User: How can a binder grip a surface where leucines and alanines lie among lysines and glutamates, so that covering the greasy parts also means accommodating charges? The target is an antibiotic biosynthesis monooxygenase from Gammaproteobacteria.

Target sequence: MFTVMYEFVIKKGTDNSFRKAWIEHTEYIYANCGSLGSRLHTTNVGGTYVAYAQWPNRELWEETAERFHALSPGTLLEMKKYLVSSLVLRELKVCDDLFRREGGINSDTI

Starting minibinder: SLRVMLSYEEEMELIKETVKELIEKAKEAGFSDEEIKDIVKKWLDLFNMLPKEREEYLAKMPPKTRKIVEEYVEKYIKKVKEALAEKKKRHQ

Structure prediction before any mutation:
Amino acid sequence: MFTVMYEFVIKKGTDNSFRKAWIEHTEYIYANCGSLGSRLHTTNVGGTYVAYAQWPNRELWEETAERFHALSPGTLLEMKKYLVSSLVLRELKVCDDLFRREGGINSDTI
Amino acid sequence: SLRVMLSYEEEMELIKETVKELIEKAKEAGFSDEEIKDIVKKWLDLFNMLPKEREEYLAKMPPKTRKIVEEYVEKYIKKVKEALAEKKKRHQ
Repeated sequence: MFTVMYEFVIKKGTDNSFRKAWIEHTEYIYANCGSLGSRLHTTNVGGTYVAYAQWPNRELWEETAERFHALSPGTLLEMKKYLVSSLVLRELKVCDDLFRREGGINSDTI
Repeated sequence: SLRVMLSYEEEMELIKETVKELIEKAKEAGFSDEEIKDIVKKWLDLFNMLPKEREEYLAKMPPKTRKIVEEYVEKYIKKVKEALAEKKKRHQ
């Protein structure tokens, strides 16, 4: 499983519009491009957001990003309207996963 | 890793430039004003479509309309690639 961390710096006073556009774009790529979903975070710096996006693999993410840079879908173009900058902070691959599963009580009884 | 992409303003400028060129070419090719409005609308509609949807949309167009729409998609993509290459140089 592949993860991308994005940083978004948005235009002053556009938080609600940016978040709406980000949701629409995220749903678009989930429905149409093989994305596994994403989470958007506020940060301790006003007007700066971080997203944690999951993809099946790096190749699918990279191919999709390259297509979108060459010809932006309308959802991406709308999201760009509110951006000062966008940056890939890190590309991540899970090496160890210690997140707790829902209902893990049964694994403890063995 | 850092990735360079066009801003909204940069992309809108390239879109406007391409639409202007498309209109001029369509007039030169003998399309009516009504047909030119349709061609520009169809060209802009592609921005809201996935690659598969674009192919289906293109396939439904009259052959002369499809030809000029496809030509100006290619011209736009070339403009974007050149602009990205220049922007990447400034960030080096």

Advisor: The binder's opening loop and first helix lie against the target's H69, L77 and K80, mixing packing with polar bonds, while its later helices cover the target's A70 and L71. All structures and outcomes here come from a prediction model, and real binding may differ.

User: What does Y76H+H91Y do to the binder?

Advisor: Y76 rests on the target's L71, while H91 has no stable contact. The variant outperforms the start in silico and becomes the best design so far. H76 only grazes L71 and binder R54 loosens its hold there, but binder L2 gains contact with target W61. Neither change can be credited separately.

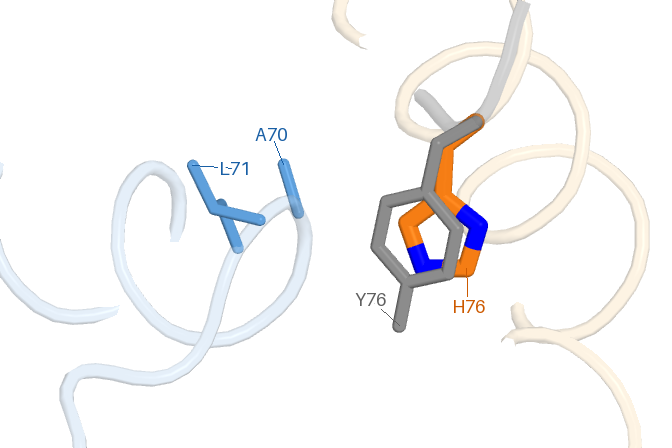
Y76H is shown by target A70 and L71, with the old side chain gray, the new one orange and target residues blue. Only one of the repeated predictions is pictured each time, with dashes for its possible hydrogen bonds; some don't hold up in repeat predictions, and the text doesn't count them.

User: And adding I77V?

Advisor: I77 just brushes the target's A70. The variant performs about the same in silico and is not kept. Valine lightly touches target A70 and L71, so the missing methyl group seems to matter little.

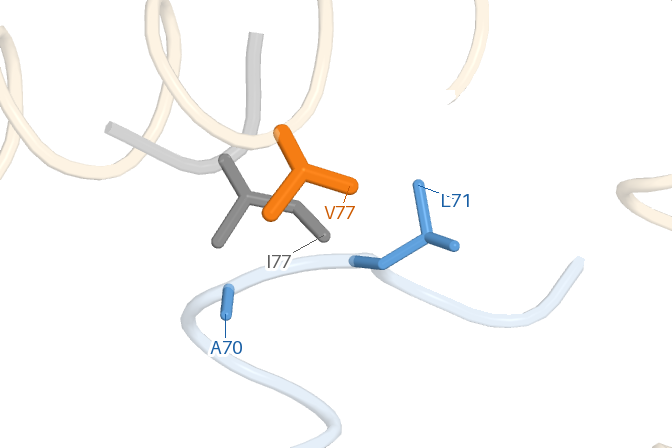
I77V is shown beside target A70 and L71.

User: What about E11D+I77M?

Advisor: E11 hydrogen-bonds to the target's S72, lies against its L77 and forms a salt bridge with its K80; I77 grazes its A70. The variant is far less likely to bind, by the model, and is dropped. No reliable placement emerges. Aspartate may hold its charge at an unsuitable distance, though methionine could contribute.

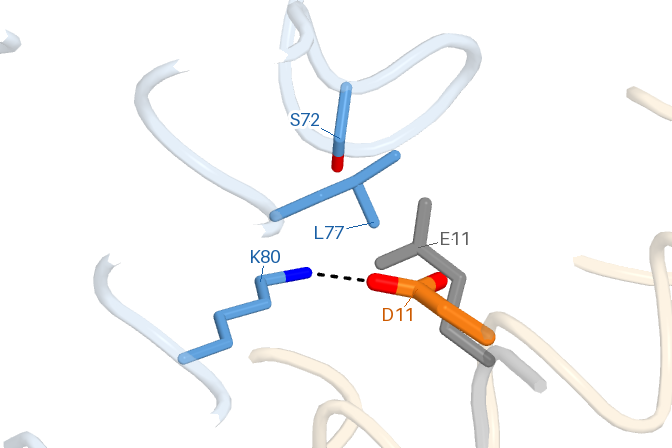
E11D appears with target S72, L77 and K80.

User: How does L2H+E11L fare?

Advisor: L2 nestles against the target's W61, E62, A65 and H69, and E11 meets its S72, L77 and K80. This pair is expected to hurt badly and is discarded. The binder's position becomes uncertain. Making a greasy contact polar and removing a hydrogen-bonding group are both plausible causes.

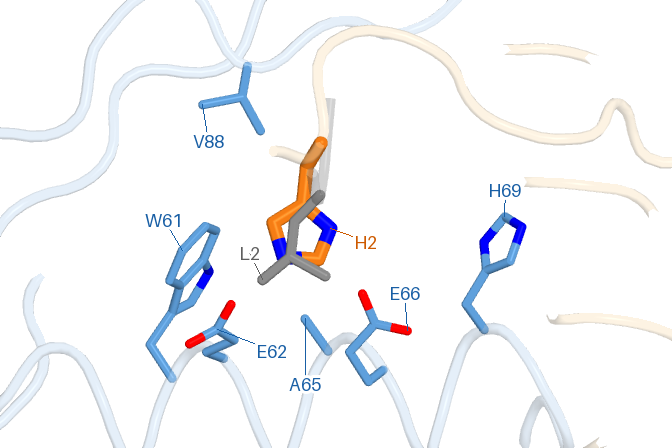
L2H is drawn among target W61, E62, A65, E66, H69 and V88.

User: What happens with V4N+M5W?

Advisor: In the opening loop, V4 skims the target's H69, while M5 sits against its H69 and K80. The variant underperforms in silico and is set aside. N4 makes a backbone hydrogen bond with H69, and W5 spreads over target F8, H69, L76, M79, K80, L83 and S86. These added contacts do not explain the decline, though the loop might be strained.

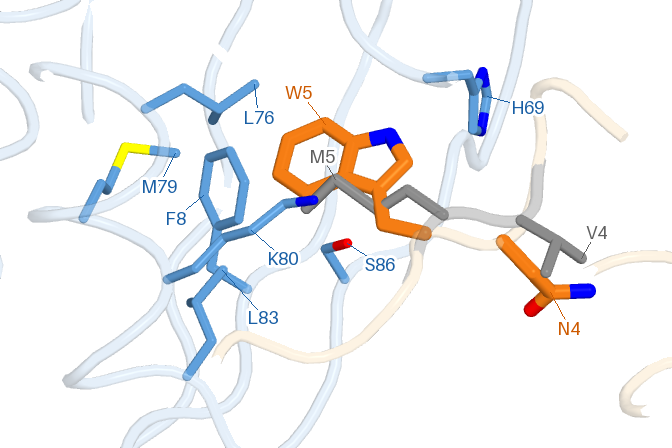
M5W and V4N are shown with target F8, H69, L76, M79, K80, L83 and S86.

User: And Y8W+F47T?

Advisor: Y8, in the first helix, covers the target's L77, K80 and K81. F47, in the second, touches its L71 and shares a backbone hydrogen bond with its G74. The pair is expected to reduce affinity and is not kept. W8 retains the same partners and T47 still meets L71, but the G74 bond disappears. Losing the phenyl ring may be the cost, although tryptophan could also fit less well.

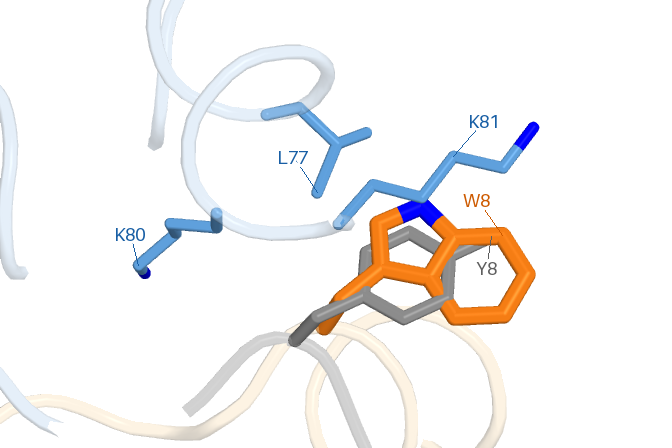
Y8W appears beside target L77, K80 and K81.

User: What comes of R54G+K81L?

Advisor: Binder R54 grazes the target's L71, and binder K81 leans on its A70. This variant is less likely to bind, by the model, and is dropped. Neither replacement holds a steady contact, and glycine may also loosen the binder's third helix.

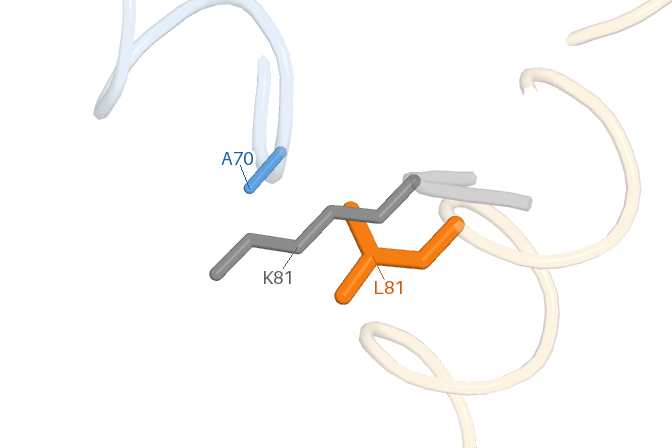
The binder's K81L is shown near target A70.

User: What about E11R alone?

Advisor: It replaces the glutamate that meets the target's S72, L77 and K80. It is expected to reduce affinity sharply, so E11 stays. The model cannot place the binder with confidence; a long, positive side chain probably sits poorly beside the positive K80.

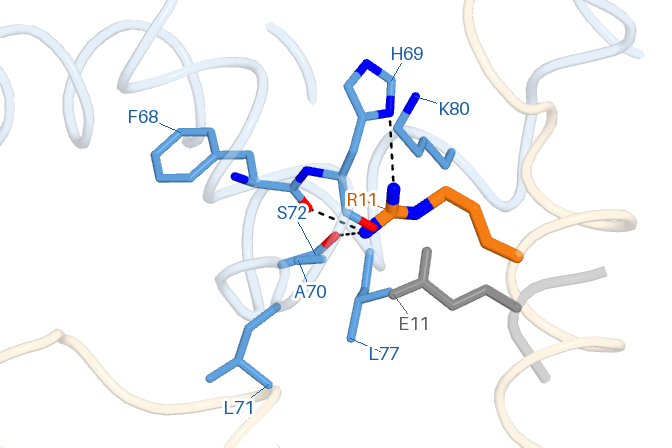
E11R is drawn with target F68, H69, A70, L71, S72, L77 and K80.

User: How about L2F+F47A?

Advisor: L2 contacts the target's W61, E62, A65 and H69, and F47 its L71 and G74. Together the changes are expected to hurt, and neither is kept. F2 retains only H69, while A47 merely skims the target from L71 to G74. Packing thins at both places, perhaps because one side chain is too bulky and the other too small.

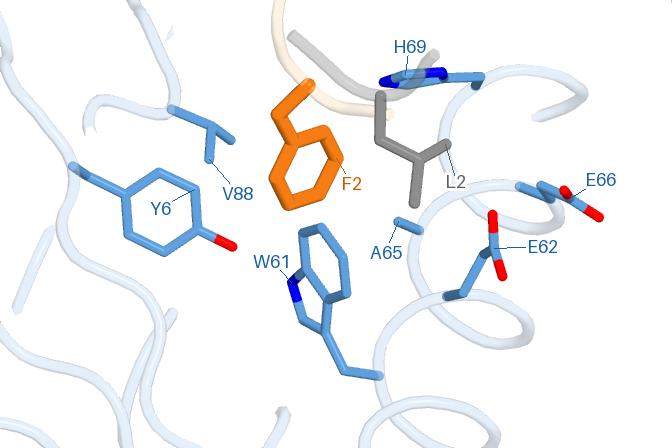
L2F appears among target Y6, W61, E62, A65, E66, H69 and V88.

User: What does Y8T do?

Advisor: Y8 lies across the target's L77, K80 and K81. The variant underperforms severely in silico, so tyrosine stays. No dependable bound arrangement is found. The broad ring probably covers the lysines' hydrocarbon stems in a way that short threonine cannot.

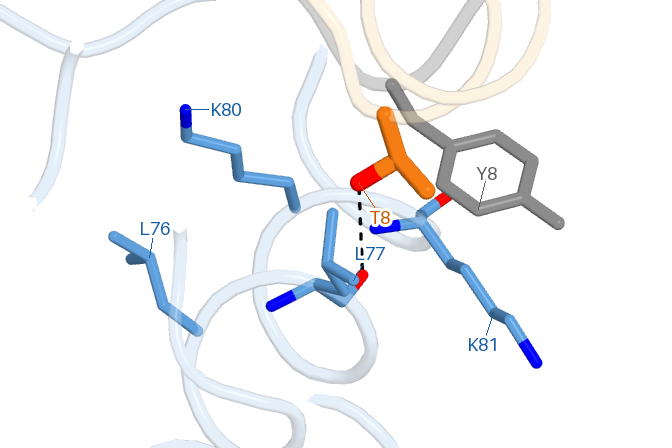
Y8T is shown with target L76, L77, K80 and K81.

User: And M5H+V80I?

Advisor: M5 touches the target's H69 and K80, and binder V80 its A70. The variant is less likely to bind, by the model, and is set aside. H5 hydrogen-bonds to H69 but leaves K80. Binder I80 and I77 both rest on A70, while binder L2 loses target W61. The new bond may not repay the lost packing, though the two changes cannot be separated.

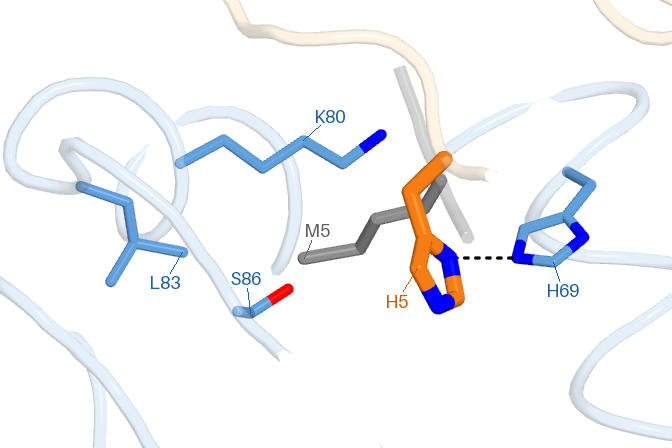
M5H is drawn beside target H69, K80, L83 and S86.

User: What about E11T?

Advisor: Again, E11 bonds to the target's S72 and K80 and touches its L77. This change is expected to enhance affinity greatly, giving a new best design so far. T11 keeps L77 and hydrogen-bonds to K80. Binder R3 gains a backbone bond with target V88, and binder M5 reaches target L76 and S86, although binder F47 loses its bond to target G74 and binder L84 leaves target H69. Since the aspartate, leucine and arginine variants all fare badly, being compact, neutral and able to hydrogen-bond may be what lets the neighboring loop settle.

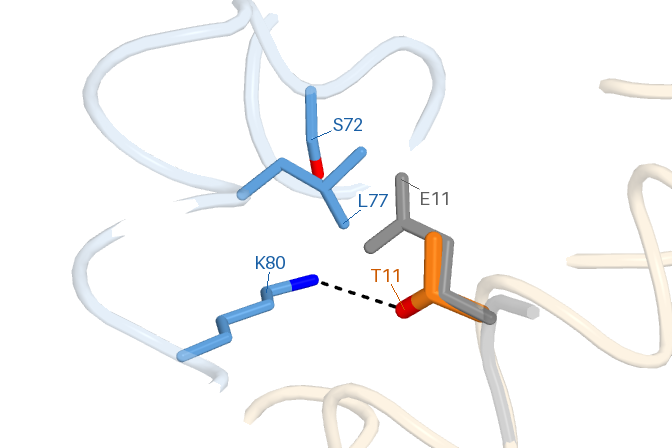
E11T appears with target S72, L77 and K80.

User: From there, what does L50G do?

Advisor: L50, in a loop, rests on the target's N32. The change is expected to hurt greatly and is dropped. G50 only brushes target Y28 and R67, and the opening loop loses its new contacts with target V88, L76 and S86. Leucine may brace the whole binder, whereas glycine offers no side chain and adds flexibility.

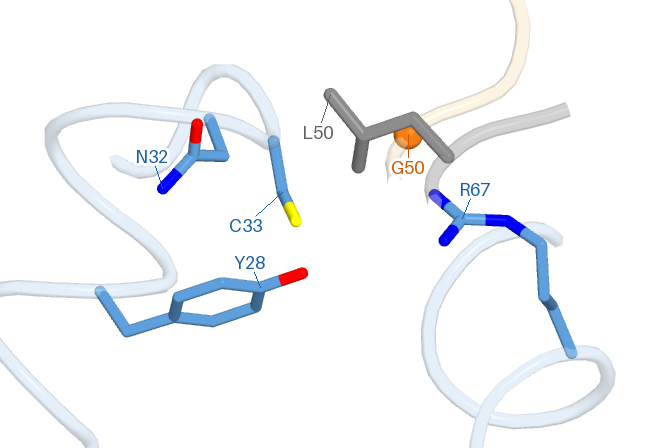
L50G is shown near target Y28, N32, C33 and R67.

User: And L50G+Y72F?

Advisor: L50 touches the target's N32, while binder Y72 has no lasting target contact. This variant is far less likely to bind, by the model, than the best design so far, and is discarded. Neither new residue holds the target, and binder I77 loses its packing against target L71. Glycine is the likely cause, given its effect alone.

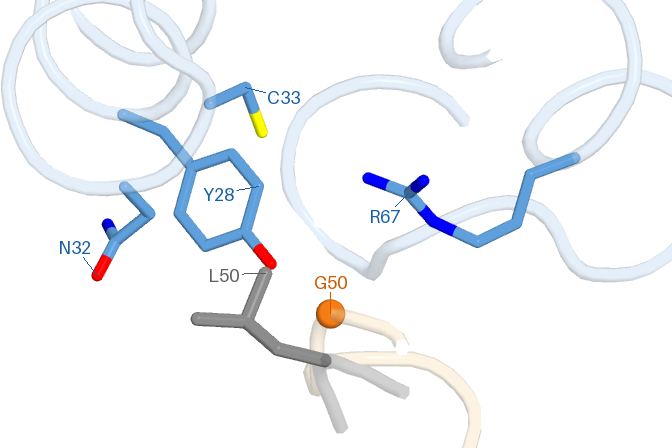
L50G is drawn in this variant with target Y28, N32, C33 and R67.

User: What about Y72F by itself?

Advisor: Y72 sits in the fourth helix without a steady target partner. Predicted affinity is essentially unchanged, and tyrosine stays. F72 has no partner either, while binder Y8 and I77 lose packing on target L77 and L71, respectively. The hydroxyl seems dispensable, which further implicates L50G in the preceding pair.

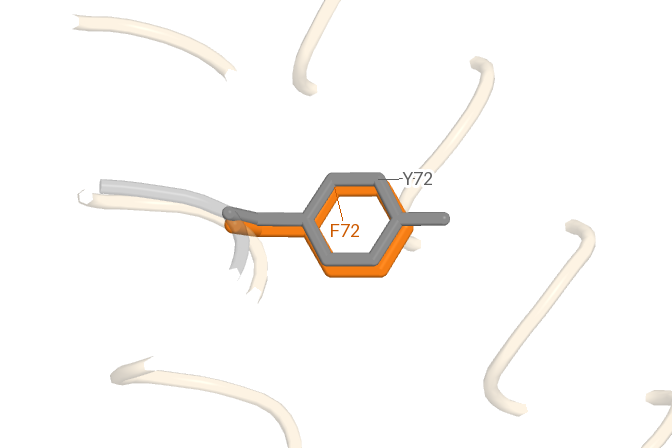
Y72F is shown with no target residue close enough to draw.

User: How does L22V+K88A fare?

Advisor: Neither L22, in the first helix, nor K88, in the fourth, steadily touches the target. The pair is expected to help and is carried into the best design so far. The replacements make no stable contact either, and binder Y8 loses target L77. The contacts do not explain the gain.

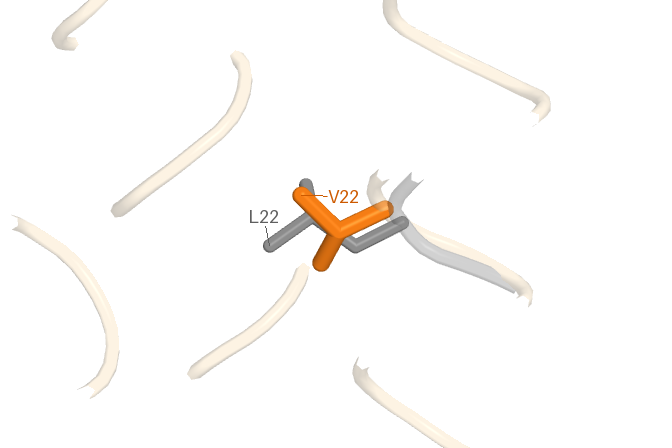
L22V is shown with no target residue near enough to include.

User: What happens with M5Y?

Advisor: M5 now fits among the target's H69, L76, K80 and S86. The variant underperforms by a wide margin in silico, so methionine stays. Y5 keeps only H69 and S86. Binder L2 loses target A65 and binder R3 its bond to target V88, although binder Y8 and F47 gain target L77 and S72, respectively. As with the tryptophan and histidine variants, a rigid ring may fit less well than a flexible chain.

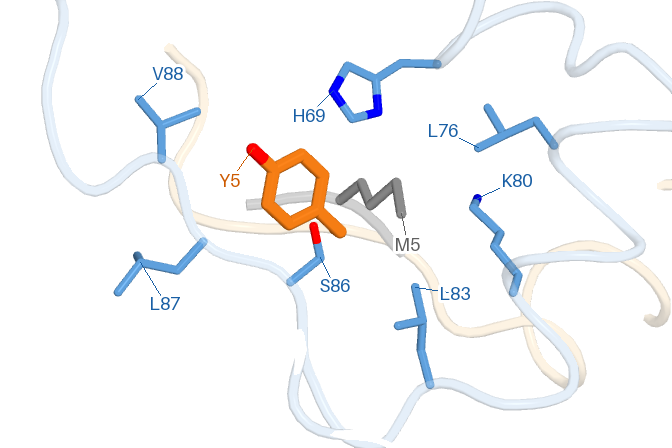
M5Y appears among target H69, L76, K80, L83, S86, L87 and V88.

User: Which design is best overall?

Advisor: It carries E11T+L22V+Y76H+K88A+H91Y, far outperforms the start in silico and has a confidently predicted interface.

Final sequence: SLRVMLSYEETMELIKETVKEVIEKAKEAGFSDEEIKDIVKKWLDLFNMLPKEREEYLAKMPPKTRKIVEEYVEKHIKKVKEALAEKAKRYQ

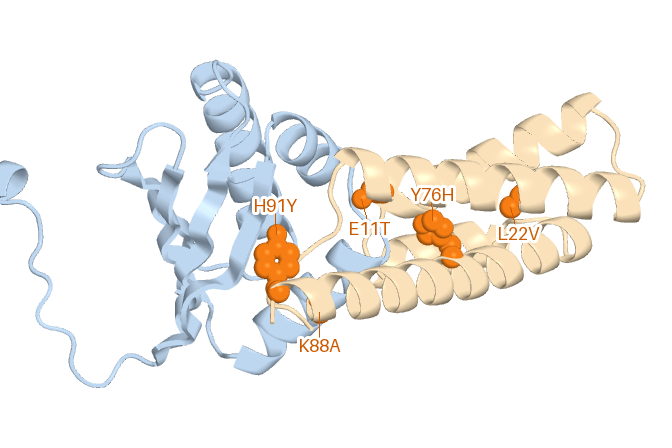
The whole final complex shows the target in pale blue, the binder in pale orange and side chains that differ from the start as orange spheres.

User: So what does this target want from a binder?

Advisor: The predictions favor surrounding the target's K80 with a flexible methionine at binder position 5, a backbone hydrogen bond from L6, a tyrosine ring at 8 and a small, neutral threonine at 11. Nearby, binder L2 covers target W61 and A65, binder R3 pairs its backbone with target V88, and binder E9 forms a salt bridge with target K11.

Across the site, they favor leucine at binder position 50 against target N32, with binder F47, I77 and V80 giving hydrophobic cover to target A70 and L71. The clearest things to avoid are tyrosine at 5, threonine at 8, arginine at 11 and glycine at 50. Paired changes argue less firmly against rings at 2, other rings at 5, aspartate or leucine at 11, and small residues at 47. Overall, the model appears to favor a close fit over extra bulk or keeping every salt bridge.